# Editing a nanobody against an Acidobacteriota DUF465 protein

Target, a DUF465 domain-containing protein from an Acidobacteriota bacterium: MVPFRPGTPHQHCQADTARQGGGMATETQQLKNHLLQTDHGFRQLVEQHQELDTRLQVLAHQNYLSEMEQTEEVTLKKQKLQLKDQIQGILRRHRDPQTA

Starting nanobody, numbered sequentially along its chain: QVQLVESGGSLVQPGGSLRLSCAASGRLSSSVTRGWFRQAPGKEREFVAAIRGSDGATNYADSAKGRFTLSRDNTKNTVYLQMNSLKPDDTAVYYCAASSDSTLSPSEDDYYYWGQGTQVTVSS

Modelled complex:
């Protein structure tokens, strides 16, 4: 199997002067920036993921975790993974709108 | 909301040095990972380096090890990439990105906030 070249997703023979004149952001980068600016739900998921990570960092730097804190740590790790899955799912749907 | 602004890209001679900056504005936690990626003309974007804001831990791509050093200033929510012993192969647009967590991931899929890029050109 031959790796697909990144320049070939645009199979049209377009002479796009904006793309030739400077650095190009990937379509995924542009999608992420767009959703963060325009989609409150997407922005909230990313912010919530950050909040859970912040709490986990506090727990990770403690010398001792109570039984309640140990349970909290496991719960937060699971919730963080669920949020990441949701974020990635939204991005996949927007990158392939024909499959949605 | 959150904006990342890169600065410091320039034309330098081989063997030269250059320092890139990435300042974050908005509600980006200073504890999350900030990464640098680069894309040369006609090539795929590649990971360069990442730094965790909470403790300063780093991850460098093999191409950067020994030549590039990340640092941070959490009071300015700014990350710096010191690039030494620059080679023509380092010519690229350099992008700053931020994750929503503290992993030092080399995968661009884990970074949600992106700057517009700054051009670095290494040529005589």
């Amino acid at each position: 199997m031959v790796p697909f070249r990144p320049g070939t997703p645009h199979q049209h023979c377009q002479a796009d002067t904006a793309r030739q004149g400077g650095g190009m952001a990937t379509e995924t980068q542009q999608l992420k920036n767009h959703l963060l600016q325009t989609d409150h739900g997407f922005r909230q998921l990313v912010e919530q993921h950050q909040e859970l990570d912040t709490r986990l960092q506090v727990l990770a730097h403690q010398n001792y975790l109570s039984e309640m804190e140990q349970t909290e740590e496991v719960t937060l790790k699971k919730q963080k993974l669920q949020l990441k899955d949701q974020i990635q799912g939204i991005l996949r749907r927007h990158r392939d709108p024909q499959t949605a | 909301q959150v904006q990342l602004v890169e600065s410091g890209g320039s034309l330098v001679q081989p063997g030269g040095s250059l320092r890139l900056s990435c300042a974050a504005s908005g509600r980006l936690s200073s504890s999350v990972t900030r990464g640098w990626f680069r894309q040369a003309p006609g090539k795929e974007r590649e990971f360069v380096a990442a730094i965790r804001g909470s403790d300063g831990a780093t991850n460098y791509a093999d191409s950067a090890k020994g030549r590039f050093t990340l640092s941070r200033d959490n009071t300015k929510n700014t990350v710096y990439l010191q690039m030494n012993s620059l080679k023509p192969d380092d010519t690229a647009v350099y992008y700053c990105a931020a994750s929503s967590d503290s992993t030092l991931s080399p995968s661009e899929d884990d970074y949600y906030y992106w700057g517009q890029g700054t051009q670095v050109t290494v040529s005589s």

Every structure and binding outcome here is a computed prediction, not a measurement.

## 1. R27G and S100Y

The starting design is the first reference. Its R27 (CDR1) grazes target Q50, while S100 (CDR3) hydrogen-bonds to target H49 and rests against H49 and Q50. Does this variant become less sticky in the prediction?

Yes, far less, and no reliable pose emerges. Tyrosine may crowd serine's site, though glycine could also loosen CDR1.

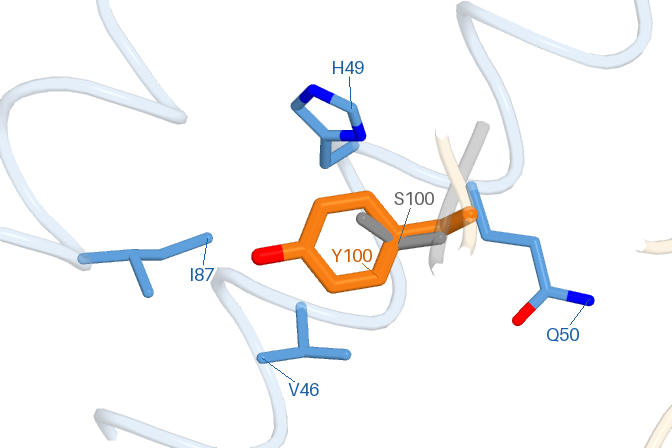
S100Y near target V46, H49, Q50 and I87, with the old side chain gray, the new one orange and target residues blue. In every panel, a dashed line is a polar contact in that particular model; some don't hold up in repeat predictions, and the text doesn't count them.

## 2. Y111R and Y112Q

In CDR3, Y111's backbone hydrogen-bonds to target K32. Y112 lies against target K32, V46 and I87 and hydrogen-bonds to Q88. Are these edits expected to increase affinity?

No; a large decrease is expected, with no dependable pose. Glutamine probably cannot cover the hydrophobic patch as a ring does, and arginine may repel target K32.

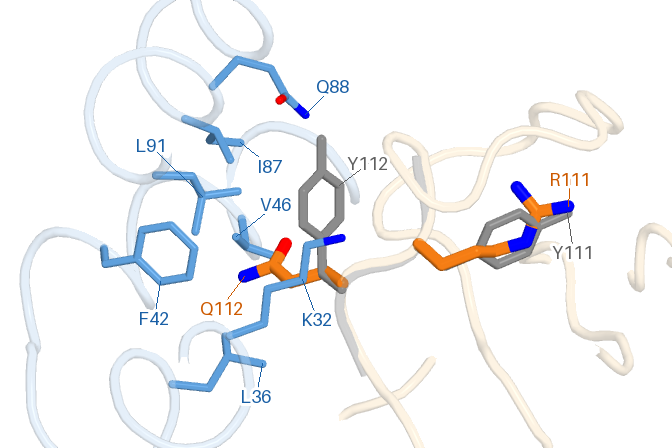
Y112Q and Y111R, overlaid on the reference pose, near target K32, V46, I87 and Q88.

## 3. S54T and Y111L

S54 (CDR2) brushes target Q57, and Y111 bonds to target K32 through its backbone. Do these edits impair predicted binding?

Yes, it is impaired. L111 keeps the backbone bond, and T54 only skims target Q57 and H61. Binder S102 gains a hydrogen bond to Q57, but S100 stops packing against Q50. These small changes leave the cause unclear.

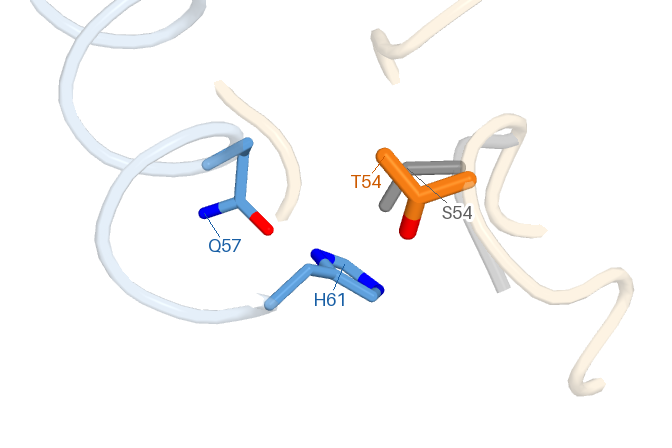
S54T beside target Q57 and H61.

## 4. D101N and D109G

In CDR3, D101 forms a salt bridge with target K80 and touches H49 and the like-charged D53. D109's backbone hydrogen-bonds to target Q88. Is this variant modelled as less sticky?

Yes, much less, and its placement is uncertain. Asparagine cannot form the salt bridge, and glycine may make the loop too flexible.

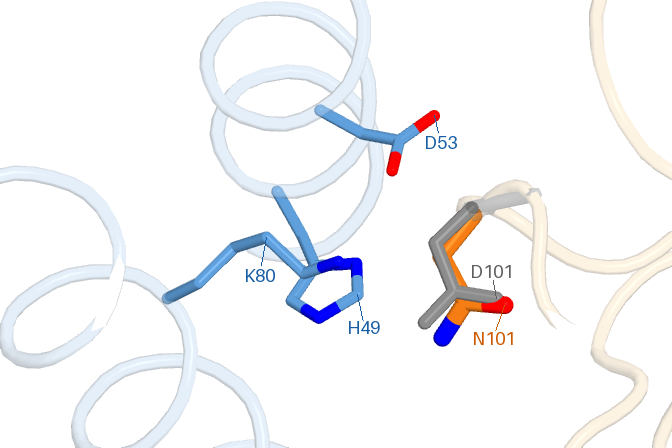
D101N, overlaid on the reference pose, near target H49, D53 and K80.

## 5. D110Y and Y113F

In CDR3, D110 forms a salt bridge with target K84, and Y113 sits against target L36 and V46. Is affinity expected to rise?

No; a steep drop is expected, with no trustworthy pose. Phenylalanine preserves the ring, so losing aspartate's charge is the likelier cause, though neither edit is tested alone.

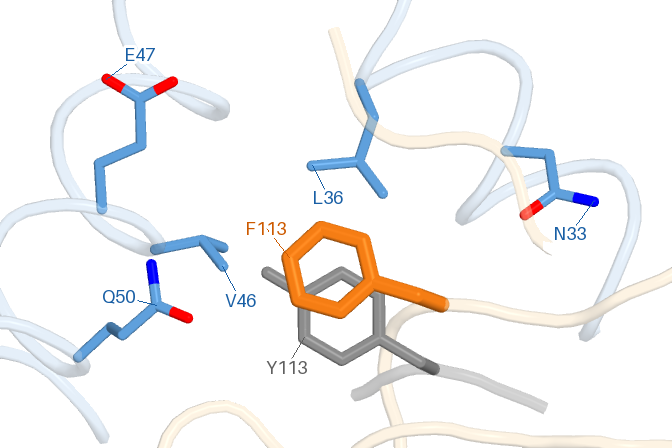
Y113F near target L36 and V46.

## 6. S29D and Y112R

S29 (CDR1) contacts target Q50 through packing and a backbone hydrogen bond, while Y112 covers target V46 and I87. Do these edits impair modelled binding?

Yes, severely, and no convincing pose forms. Arginine would bring charge onto a hydrophobic patch beside target K32, although D29 may contribute too.

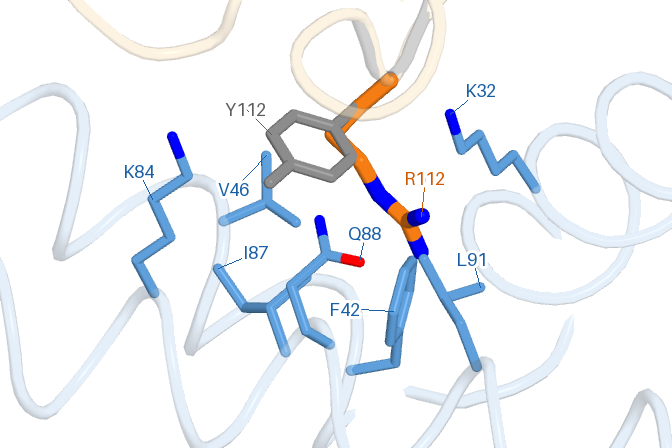
Y112R, overlaid on the reference pose, near target K32, V46, I87 and Q88.

## 7. S102I and D109E

S102 (CDR3) hydrogen-bonds to target D53 through both backbone and side chain, and touches Q57. D109's backbone bonds to target Q88. Does predicted stickiness fall?

Yes, sharply, leaving the pose unresolved. Isoleucine lacks the hydroxyl that suits target D53, making it a likelier cause than the conservative D109E.

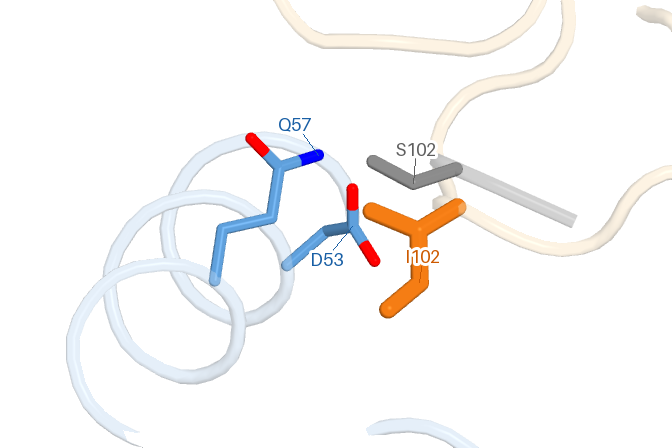
S102I beside target D53 and Q57.

## 8. L28I and Y113W

L28 (CDR1) grazes target Q50, and Y113 rests on target L36 and V46. Are these edits expected to increase affinity?

Yes, an increase is expected, and this variant becomes the reference. Both positions keep their partners, but tryptophan's larger ring may cover the hydrophobic surface better.

Binder R27, D109 and W114 gain backbone hydrogen bonds to target Q50, K32 and N33, respectively. These may outweigh the loss of D101's salt bridge, D109's bond to Q88 and V32's packing against Q50.

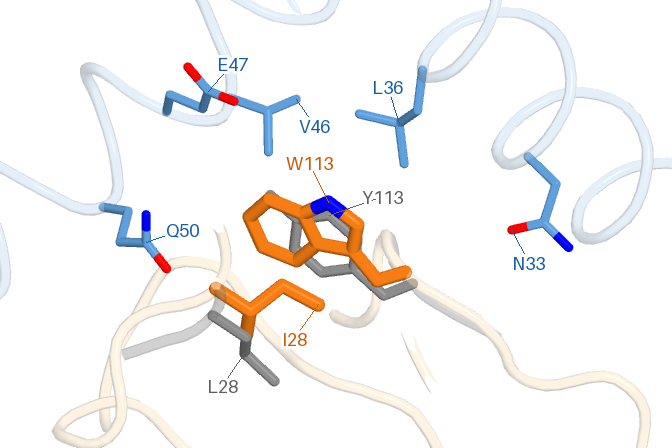
Y113W and L28I near target N33, L36, V46 and Q50.

## 9. D55H and S100H

D55 (CDR2) hydrogen-bonds to target H61. S100 now bonds to target H49 through both backbone and side chain, and touches Q50. Is predicted binding impaired?

Yes, greatly. H55 keeps its bond and adds packing against H61, but H100 loses the side-chain bond and the Q50 contact. The pose shifts, and binder E108 releases target K32. Histidine may be too bulky for position 100.

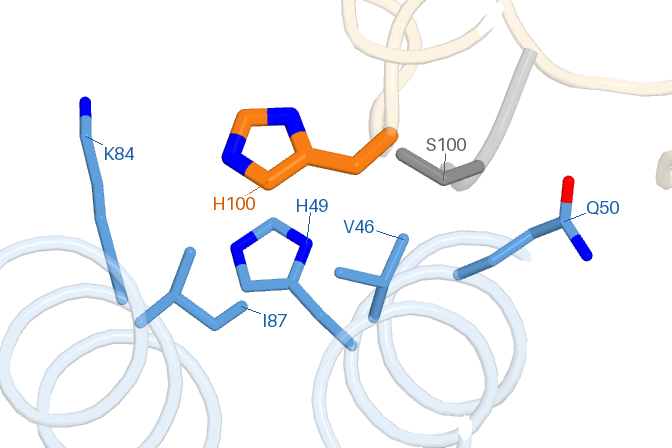
S100H near target H49, Q50 and K84.

## 10. I28S and V32D

In CDR1, I28 skims target Q50, and V32 lightly touches target Q50, D53 and T54. Is this variant computed to be less sticky?

Yes, less sticky. D32 hydrogen-bonds to Q50 and D101 regains its salt bridge, but S28 makes no lasting contact. Binder R27 and S29 both lose backbone bonds to Q50, suggesting that the original hydrophobic side chains help shape the loop.

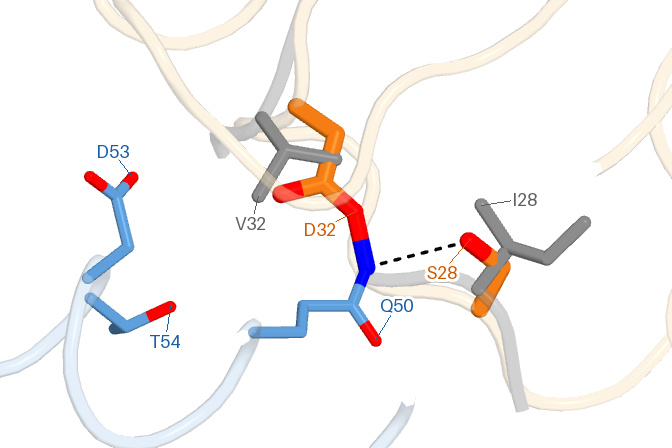
V32D and I28S near target Q50, D53 and T54.

## 11. S54P and S100Y

S54 brushes target Q57 and H61, while S100 nestles against target H49 and Q50. Is higher affinity expected?

No; a large decrease is expected, without a reliable pose. A second such result with Y100 points to crowding, although proline could also distort CDR2.

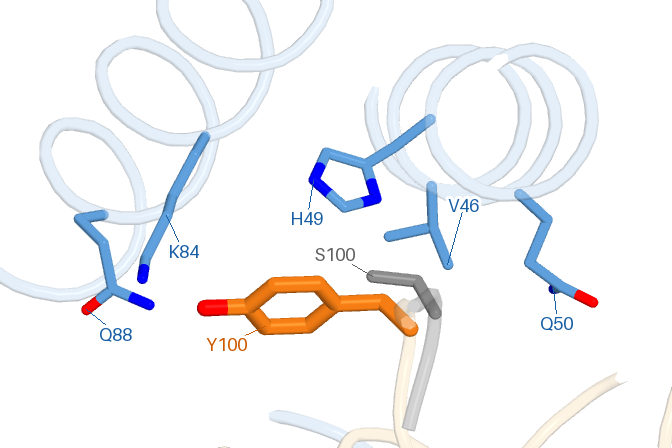
S100Y near target V46, H49, Q50 and K84.

## 12. S54G and Y112R

S54 has only light contact with target Q57 and H61, whereas Y112 lies against target K32, V46 and I87. Do these edits impair computed binding?

Yes, heavily, and no dependable pose appears. Every variant replacing Y112 fares this way, suggesting that the patch favors an uncharged ring.

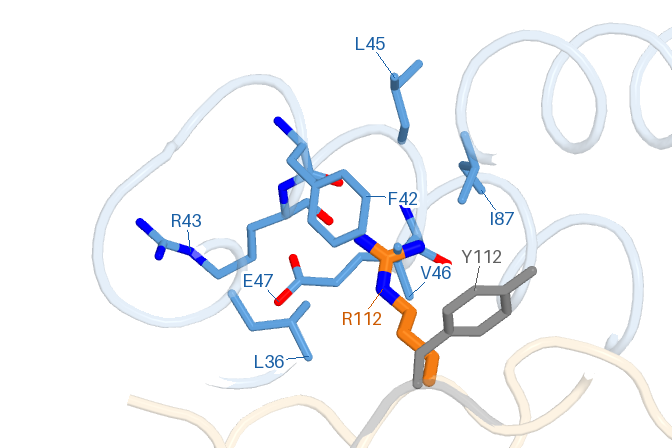
Y112R, overlaid on the reference pose, near target F42, V46 and I87.

## 13. V32L and S100D

V32 grazes target Q50, D53 and T54, and S100 bonds to target H49 while touching Q50. Does the modelled binder become less sticky?

Yes, far less. L32 packs against Q50, and D100 keeps both H49 bonds while adding a salt bridge to target K84. However, D100 loses contact with Q50, and binder S31 loses a hydrogen bond to target T54. The contacts hardly explain so large a drop, though burying a charge may be costly.

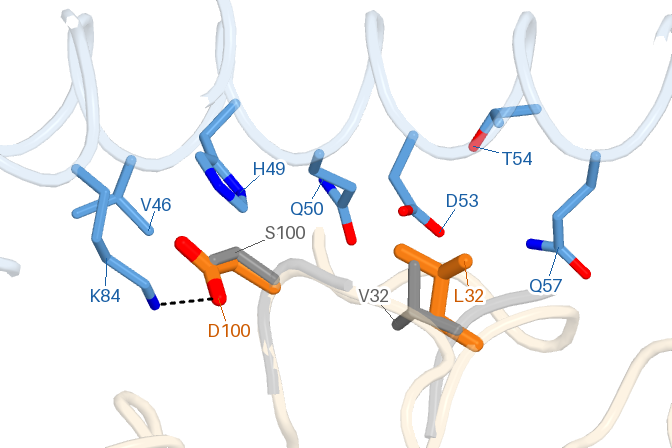
S100D and V32L near target H49, Q50, T54 and K84.

## 14. S100K and Y111V

S100 sits against target H49 and Q50, and Y111's backbone holds target K32. Are these edits expected to increase affinity?

No; a large decrease is expected, with no credible pose. Lysine, like every replacement tried at position 100, is larger than serine and may not fit. Valine's contribution cannot be separated.

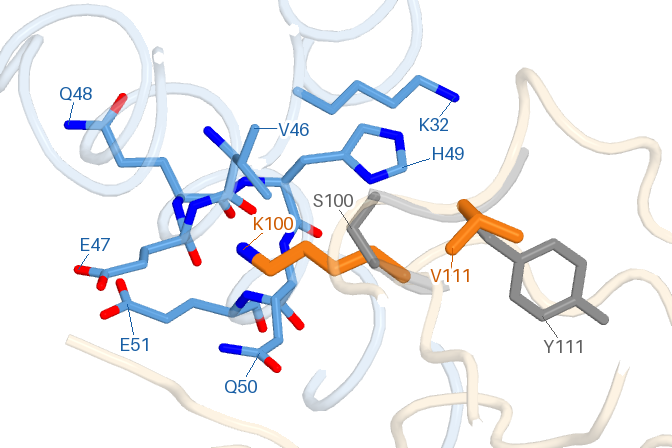
S100K and Y111V, overlaid on the reference pose, near target K32, H49 and Q50.

## 15. S54F and E108Y

S54 only brushes target Q57 and H61, and E108 (CDR3) makes a backbone hydrogen bond to target K32. Do these edits impair predicted binding?

No, they improve it, and this variant becomes the reference. F54 lies against target Q57, V58 and H61, while Y108 trades the backbone bond for packing against target A25 and T28. Both rings plausibly cover helix surface that the old side chains left exposed.

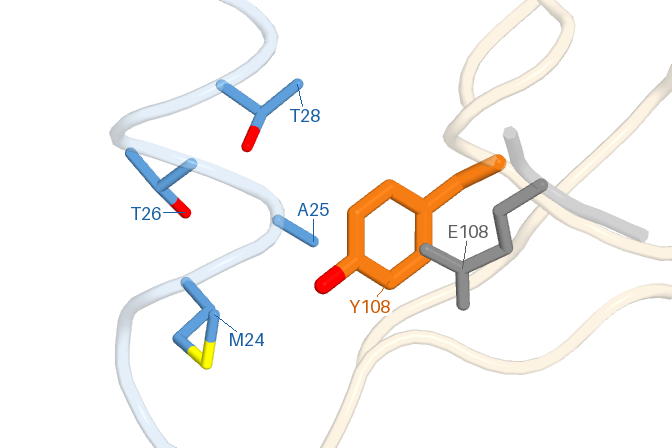
E108Y near target A25 and T28.

## 16. T103D and D109E

In CDR3, T103 has no lasting target contact, and D109's backbone bonds to target K32. Does this variant become less sticky in the prediction?

No, it becomes stickier and is the new reference. D103 also stays clear of the target. E109 keeps the backbone bond and adds a salt bridge to target R95, probably thanks to its longer reach. Binder D55 bonds to target H61, and D101 regains its bridge to K80. The result also points to S102I as the problem in variant 7, though the reference has since changed.

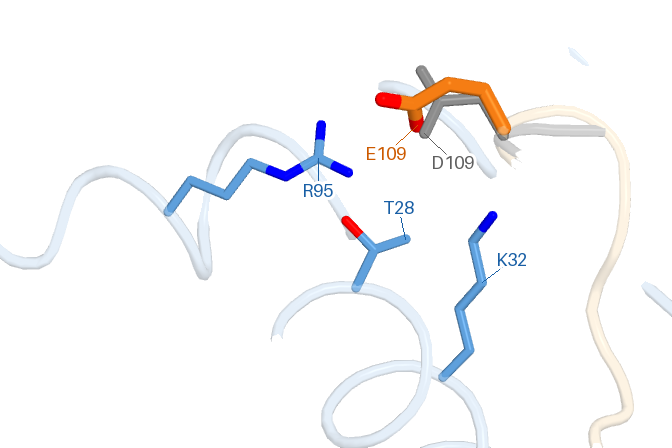
D109E near target T28, K32 and R95.

## 17. S29A and F54R

S29 touches target Q50 and bonds to it through the backbone, while F54 covers target Q57, V58 and H61. Is affinity expected to increase?

No; a decrease is expected. A29 keeps both contacts, but R54 packs against Q57 alone, and binder D55 loses its bond to H61. Framework Q39 and E44 also release target G22 and G21. Losing the ring's coverage is the likeliest cause.

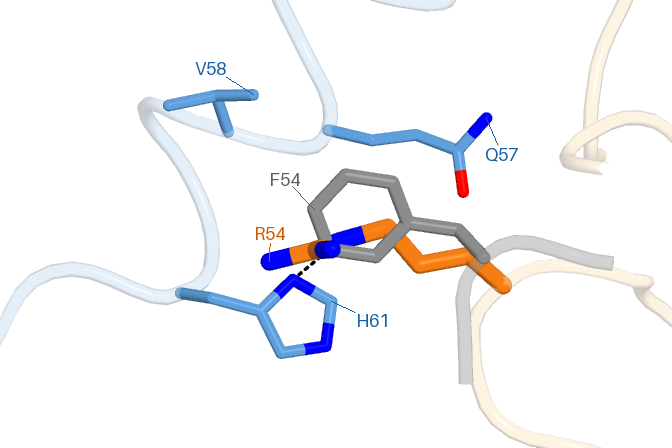
F54R beside target Q57, V58 and H61.

## What the target wants from a binder

Variant 16 is the best overall, carrying L28I, S54F, T103D, E108Y, D109E and Y113W. It has a confidently modelled interface and far better predicted binding than the start.

Its sequence: QVQLVESGGSLVQPGGSLRLSCAASGRISSSVTRGWFRQAPGKEREFVAAIRGFDGATNYADSAKGRFTLSRDNTKNTVYLQMNSLKPDDTAVYYCAASSDSDLSPSYEDYYWWGQGTQVTVSS

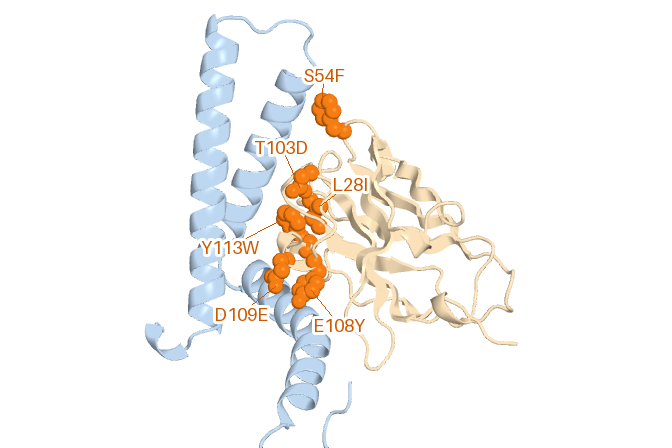
The final complex, with the target pale blue, the binder pale orange and side chains differing from the start as orange spheres.

Because edits come in pairs, preferences at single positions remain inferences. The predictions favor a CDR3 that carries most of the interface along the target's helices. Binder Y112 and W113 cover the hydrophobic patch of target L36, V46 and I87, while small, polar S100 and S102 hydrogen-bond to target H49 and D53. Acidic D101, E109 and D110 pair with target K80, R95 and K84, respectively.

Around this core, they favor aromatic rings at binder positions 54 and 108, against target V58 and A25, and a CDR1 that keeps its backbone bonds to target Q50. They disfavor enlarging S100, placing a hydrophobic side chain at 102, replacing the rings at 111 or 112, and stripping CDR3 of its acidic partners for the target's basic residues.